Scientist: How does a small helical binder grip a surface where charged arginines lie beside greasy side chains? The target is a YlxR domain-containing protein from Chloroflexota, possibly just one domain of it.

Target sequence: MMSPKHIPLRTCVQCRQVKPKRELVRVVRSPQGTVEVDERGKAAGRGAYLCRNRVCWERALAGDRLGHALEIKISATDRERLAEYSCRFPAVEQEPADREKGERAAALAES

Starting binder: PPIYVKGMSIEELADMAIKVEGWSISAFAEFMRKALAELKKLGYSEDEFQDIVDKKAYQMGLYQ

Structure prediction before any mutation:
Amino acid sequence: MMSPKHIPLRTCVQCRQVKPKRELVRVVRSPQGTVEVDERGKAAGRGAYLCRNRVCWERALAGDRLGHALEIKISATDRERLAEYSCRFPAVEQEPADREKGERAAALAES
Amino acid sequence: PPIYVKGMSIEELADMAIKVEGWSISAFAEFMRKALAELKKLGYSEDEFQDIVDKKAYQMGLYQ
Repeated sequence: MMSPKHIPLRTCVQCRQVKPKRELVRVVRSPQGTVEVDERGKAAGRGAYLCRNRVCWERALAGDRLGHALEIKISATDRERLAEYSCRFPAVEQEPADREKGERAAALAES
Repeated sequence: PPIYVKGMSIEELADMAIKVEGWSISAFAEFMRKALAELKKLGYSEDEFQDIVDKKAYQMGLYQ
């Protein structure tokens, strides 16, 4: 049986959905300890990924999953900058982890 | 089928990740959740591990 083709996949740190890497945003802890968006995916440091969905960002910034994945307490300044960045994404309610989420997220991304 | 990751090397985990991805995305997601503790023991972040998986897949000719 043929192996399926591989594409780069990543997991949203908040909702745990697995998606193509390009559909997620990388957030990185720099070597200097700042937490910032890595839009190109090339910045040095420990990274974590979030959906292009403001709900995931709001929950990640309100909770501890993002900080835990990056192994840092995210500063108030960095939290504010990340929250401002997330405003560019729609807020989409997500179903439990299964294939229905991809269909809803795709529909909203078209808008 | 059940996914077992305890005691696996980084190479074995990467092989399993590729295999499980071939079953379904849902199976891959479950594998990643179970693998987190083993990855931490081995000194790898999830980000670093998934880069390793990508590299292994390209070496195996499993690319788009």

Colleague: At the start, the binder's third helix sets Glu46 against target Arg16, Asp47 against Arg26, and Asp51 and Asp54 against Arg10. Its second helix lays Ile25 and Phe28 on a nonpolar target patch formed by Leu9 and Val18. All structures and binding changes here are computed, and none is confirmed by measurement.

Scientist: For the first trial, evaluate the effect of the binder swap p.Gln50Met on affinity.

Colleague: Predicted affinity increases. Both side chains lie against target Arg10 from the third helix. Methionine may be a better partner for the hydrocarbon stretch of that arginine than a polar amide is. Met50 joins the baseline, the best design so far.

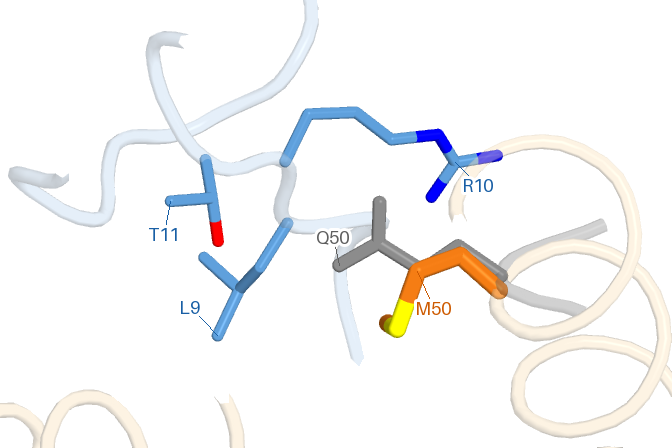
The p.Gln50Met swap, old side chain gray and new orange, with target Leu9, Arg10 and Thr11 in blue. Only one of the repeated predictions is pictured each time, with dashes for its possible hydrogen bonds; the text counts only contacts that most of the models share.

Scientist: Categorise p.Phe28Lys: affinity-enhancing, reducing or neutral?

Colleague: Strongly affinity-reducing, by prediction. Phe28 covers target Leu9 and Val18, whereas the lysine variant has no reliable placement on the target. Burying a charge against that patch is probably costly.

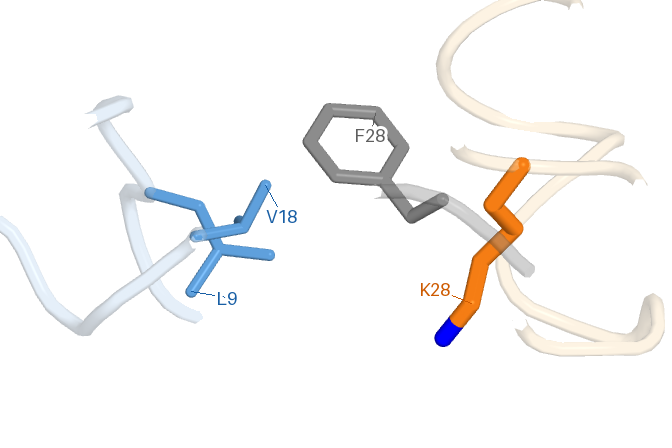
The p.Phe28Lys swap with target Leu9 and Val18.

Scientist: Is p.Asp54Val tolerated without loss of affinity?

Colleague: No, a large loss is predicted. Asp54 forms a salt bridge with target Arg10, hydrogen-bonds to His6 and touches Pro8. Valine can make neither polar interaction, which may be why no dependable complex emerges.

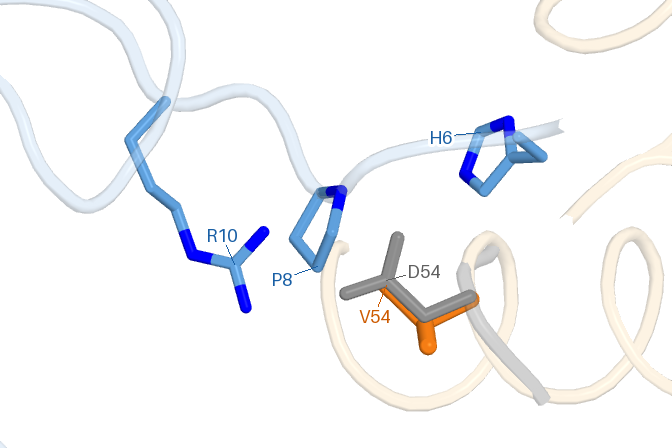
The p.Asp54Val variant laid onto the baseline pose, with target His6, Pro8 and Arg10.

Scientist: Quick check on p.Phe28Tyr: gain, loss or wash?

Colleague: A predicted loss. Tyrosine still rests on target Leu9 and Val18, so the contacts alone don't explain it. Its hydroxyl may be poorly accommodated, which would fit the lysine result if this spot prefers a wholly nonpolar group.

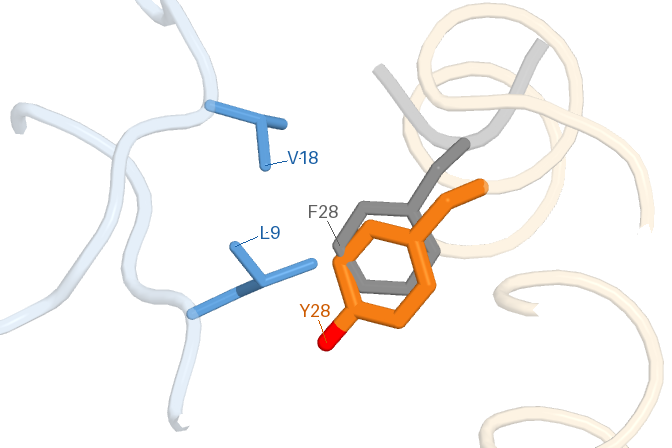
The p.Phe28Tyr swap with target Leu9 and Val18.

Scientist: How does p.Asp54His affect the thermodynamic favourability of binding?

Colleague: The computed favourability falls steeply, and the binder's position becomes uncertain. Histidine can hydrogen-bond, but it lacks the negative charge that aspartate offers target Arg10. Polarity alone seems insufficient.

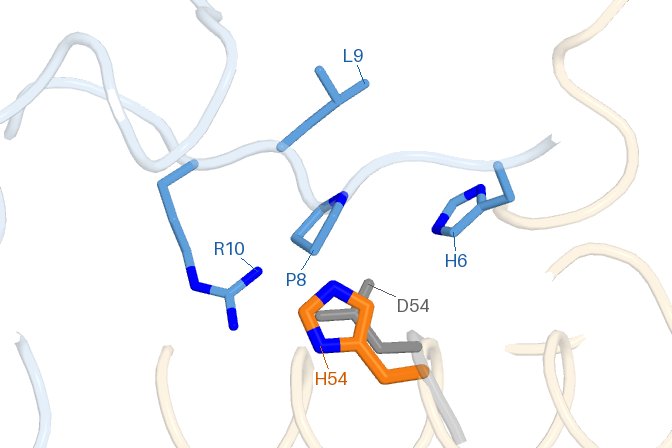
The p.Asp54His variant laid onto the baseline pose, with target His6, Pro8, Leu9 and Arg10.

Scientist: Might p.Ala29Lys be expected to bind more poorly?

Colleague: Yes, much poorer binding is expected. Ala29, in the second helix, only grazes target Val18, and with lysine no convincing arrangement appears. A long, positive side chain may crowd the patch or be repelled by nearby target Arg16.

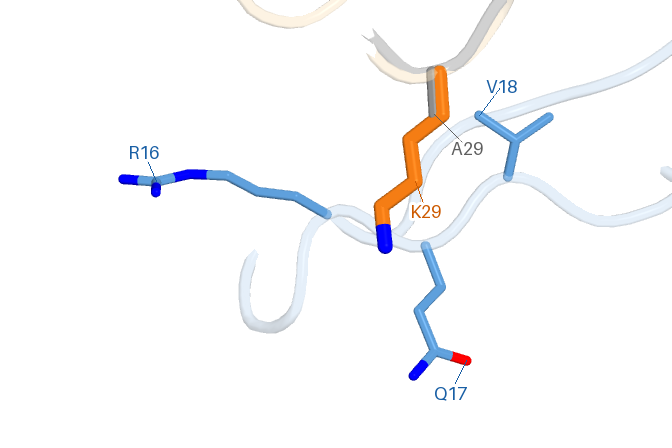
The p.Ala29Lys variant laid onto the baseline pose, with target Arg16, Gln17 and Val18.

Scientist: What is the effect of p.Glu21Gln on affinity?

Colleague: Modelled affinity increases. Glu21, in the first helix, hydrogen-bonds to target His6 and leans on Leu9. Glutamine keeps the Leu9 contact but bonds to the backbone of target Ile7 instead. Its amide can donate a hydrogen bond, which a carboxylate cannot, and is probably easier to bury beside leucine. Gln21 joins Met50 in the baseline.

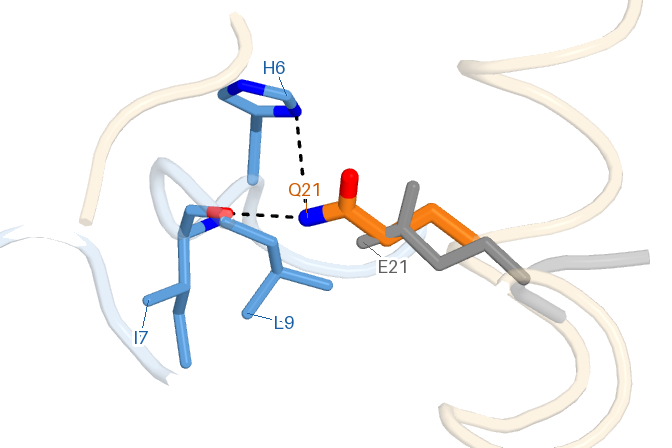
The p.Glu21Gln swap with target His6, Ile7 and Leu9.

Scientist: Which category does p.Asp54Met fall into?

Colleague: Sharply affinity-reducing in the prediction, with no trustworthy binding mode. Methionine suits binder position 50, beside the same target Arg10, but there it replaces a neutral residue. Here it removes a salt bridge, and nonpolar contact apparently cannot compensate.

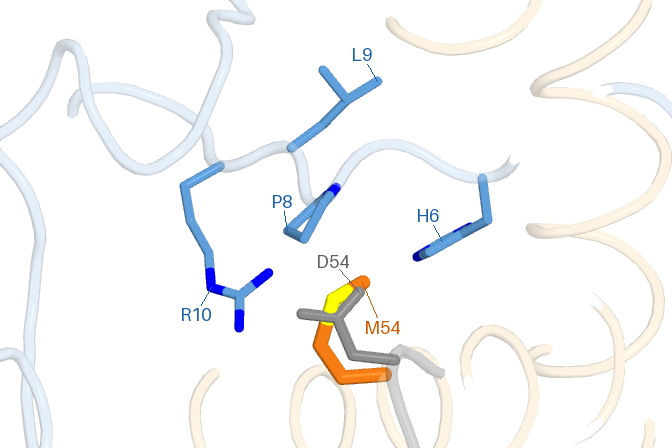
The p.Asp54Met variant laid onto the baseline pose, with target His6, Pro8, Leu9 and Arg10.

Scientist: Can the binder take p.Asp54Lys without losing affinity?

Colleague: No, predicted affinity drops heavily, and the complex is left unresolved. The swap replaces the partner of target Arg10 with a like charge, probably adding repulsion to the loss of the salt bridge.

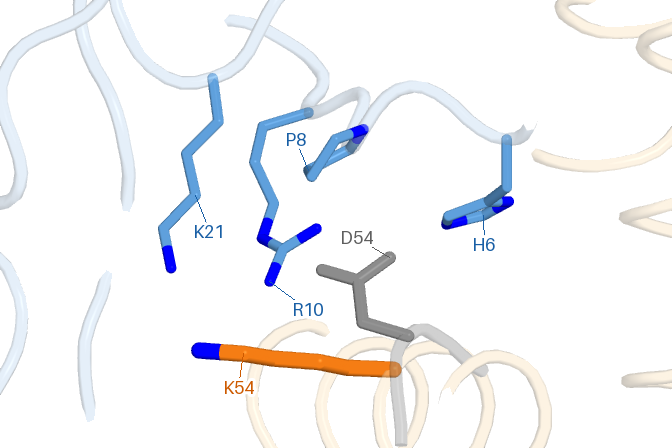
The p.Asp54Lys variant laid onto the baseline pose, with target His6, Pro8, Arg10 and Lys21.

Scientist: Gain, loss or wash for p.Ala57Leu?

Colleague: A computed loss. Both residues touch target His6 from the third helix. With leucine, His6 gains a backbone hydrogen bond from binder Ile18 and contacts with Gln21 and Leu62, but loses its hydrogen bond to Asp54. The extra bulk may nudge the histidine aside, though these contacts don't settle why the trade is unfavourable.

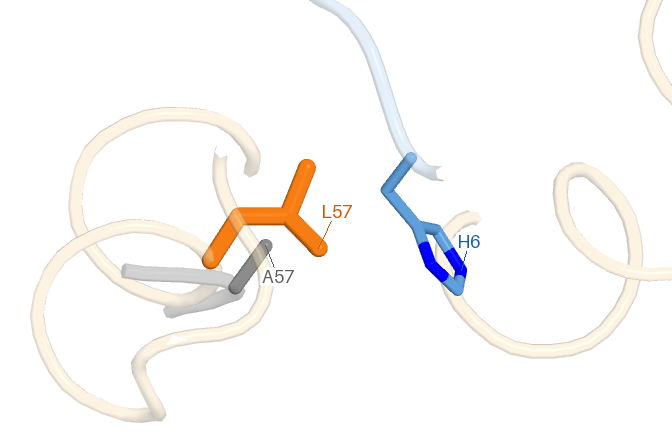
The p.Ala57Leu swap with target His6.

Scientist: What happens to the favourability of binding with p.Glu46Asp?

Colleague: It is predicted to go down. Glu46 forms a salt bridge with target Arg16, while aspartate holds no lasting contact with the target. The charge is unchanged, so being one methylene shorter probably leaves it out of reach.

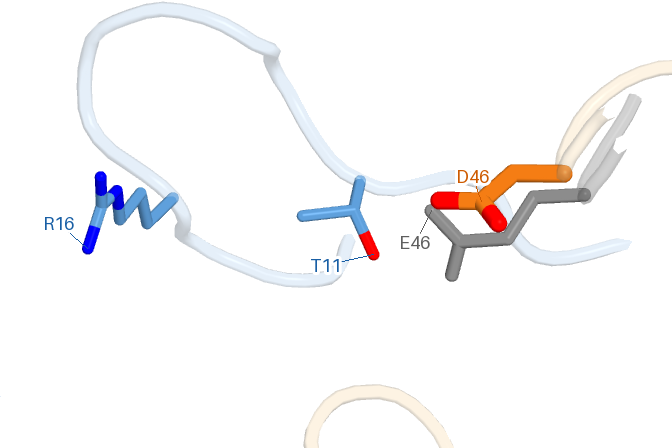
The p.Glu46Asp swap with target Thr11 and Arg16.

Scientist: Should we expect weaker binding from p.Asp47His?

Colleague: Yes, far weaker binding is predicted. Asp47 pairs with target Arg26 and nestles against target Gly47, hydrogen-bonding to its backbone. Histidine gives up all of that for a contact with target Tyr49, and the binder shifts. Binder Ile18, Gln21 and Leu62 gain contacts with target His6, while Asp54 loses His6 and Pro8, and Ala57 loses His6. A compact carboxylate seems to suit this spot because it serves the arginine and the backbone at once.

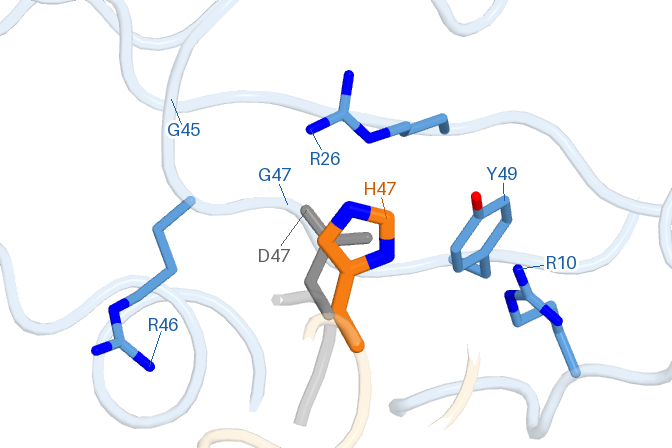
The p.Asp47His swap with target Arg10, Arg26, Gly47 and Tyr49.

Scientist: Evaluate p.Tyr58Glu for its effect on affinity.

Colleague: Predicted affinity increases. Neither residue at this third-helix position keeps a steady hold on the target. The binder shifts, bringing Ile18, Gln21 and Leu62 to target His6, while Asp54 and Ala57 leave His6 and Asp54 also leaves Pro8. Much the same rearrangement accompanies p.Asp47His, so it doesn't explain the gain by itself. Added negative charge facing a basic target may help at a distance. Glu58 is carried into the baseline.

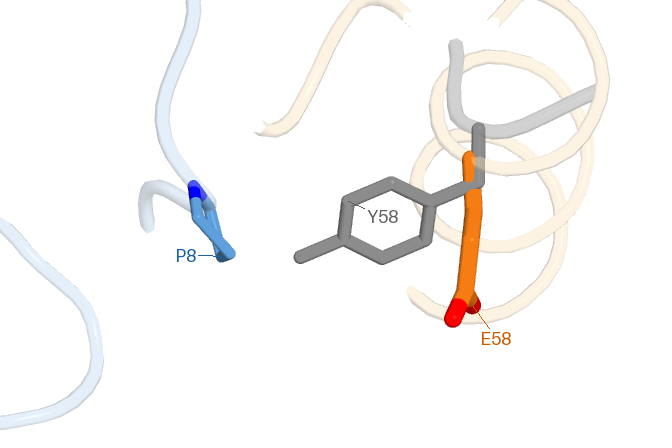
The p.Tyr58Glu swap with target Pro8.

Scientist: On this baseline, how would you categorise p.Glu46Asp?

Colleague: Strongly affinity-reducing in the model, a larger penalty than before. Glu46 now hydrogen-bonds to target Thr11 as well as pairing with Arg16, and aspartate keeps neither, so there may simply be more to lose. Binder Asp47 gains a hydrogen bond to target Tyr49 and Asp54 regains His6 and Pro8, but Ile18, Gln21 and Leu62 give up their His6 contacts.

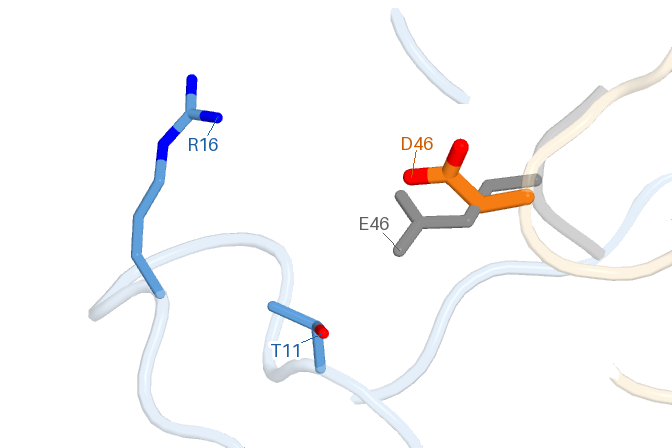
The p.Glu46Asp swap with target Thr11 and Arg16.

Scientist: Is p.Tyr63Asp tolerated?

Colleague: No, affinity is predicted to fall. Tyr63, in the binder's tail, lies across target His6, Ile7 and Pro8, while aspartate only brushes His6. The binder moves, restoring Asp54 to target Pro8 and Ala57 to His6, but losing the His6 contacts of Ile18, Gln21 and Leu62. The ring's broad surface probably matters more here than another negative charge.

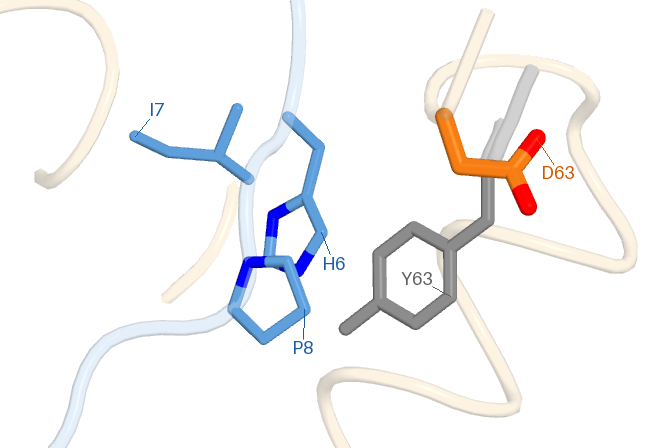
The p.Tyr63Asp swap with target His6, Ile7 and Pro8.

Scientist: And p.Asp54Pro: gain, loss or wash?

Colleague: A large predicted loss, with no credible docking. In this baseline, Asp54 keeps only its salt bridge to target Arg10. Proline removes that and may also distort the helix. Every replacement tried here lacks the negative charge, which is the simplest shared explanation.

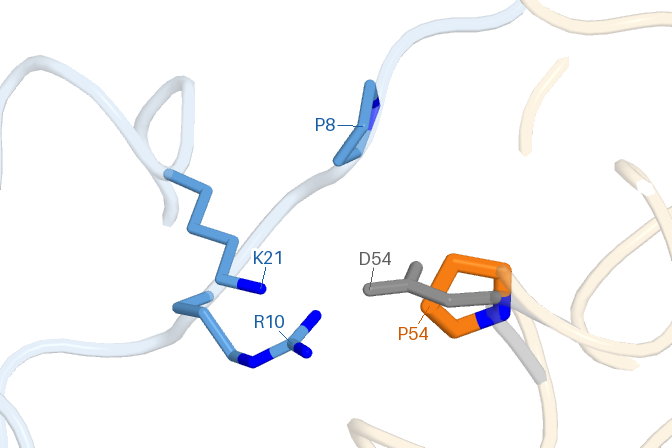
The p.Asp54Pro variant laid onto the baseline pose, with target Pro8, Arg10 and Lys21.

Scientist: Which design comes out best overall?

Colleague: The one carrying p.Glu21Gln/p.Gln50Met/p.Tyr58Glu. It is predicted to bind far better than the starting design, and its interface is modelled with confidence.

Final binder: PPIYVKGMSIEELADMAIKVQGWSISAFAEFMRKALAELKKLGYSEDEFMDIVDKKAEQMGLYQ

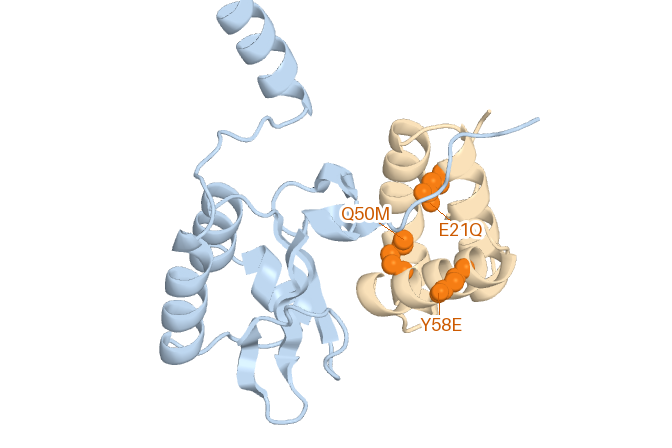
The whole final complex, target pale blue and binder pale orange, with side chains that differ from the start as orange spheres.

Scientist: So what does this target want from a binder?

Colleague: The predictions favor acids that reach its arginines: a full-length glutamate at binder position 46 for target Arg16 and Thr11, and aspartates at 47 for Arg26 and at 54 for Arg10. Binder Asp51 also pairs with Arg10, though no trial tests it. Methionine at 50 suits the flank of that arginine, and glutamate at 58 is favored without direct contact.

For target Leu9 and Val18, they favor nonpolar cover from binder Phe28, alongside the untested Ile25. Along the target loop from His6 to Pro8, they favor a neutral amide at 21 that bonds to the backbone and a broad ring at 63.

They argue against lysine at 28 or 29, a hydroxyl on the ring at 28, leucine's bulk at 57 and aspartate at 63. The largest predicted penalties also come from shortening the acid at 46 in the final design, or giving up the one at 47 or 54.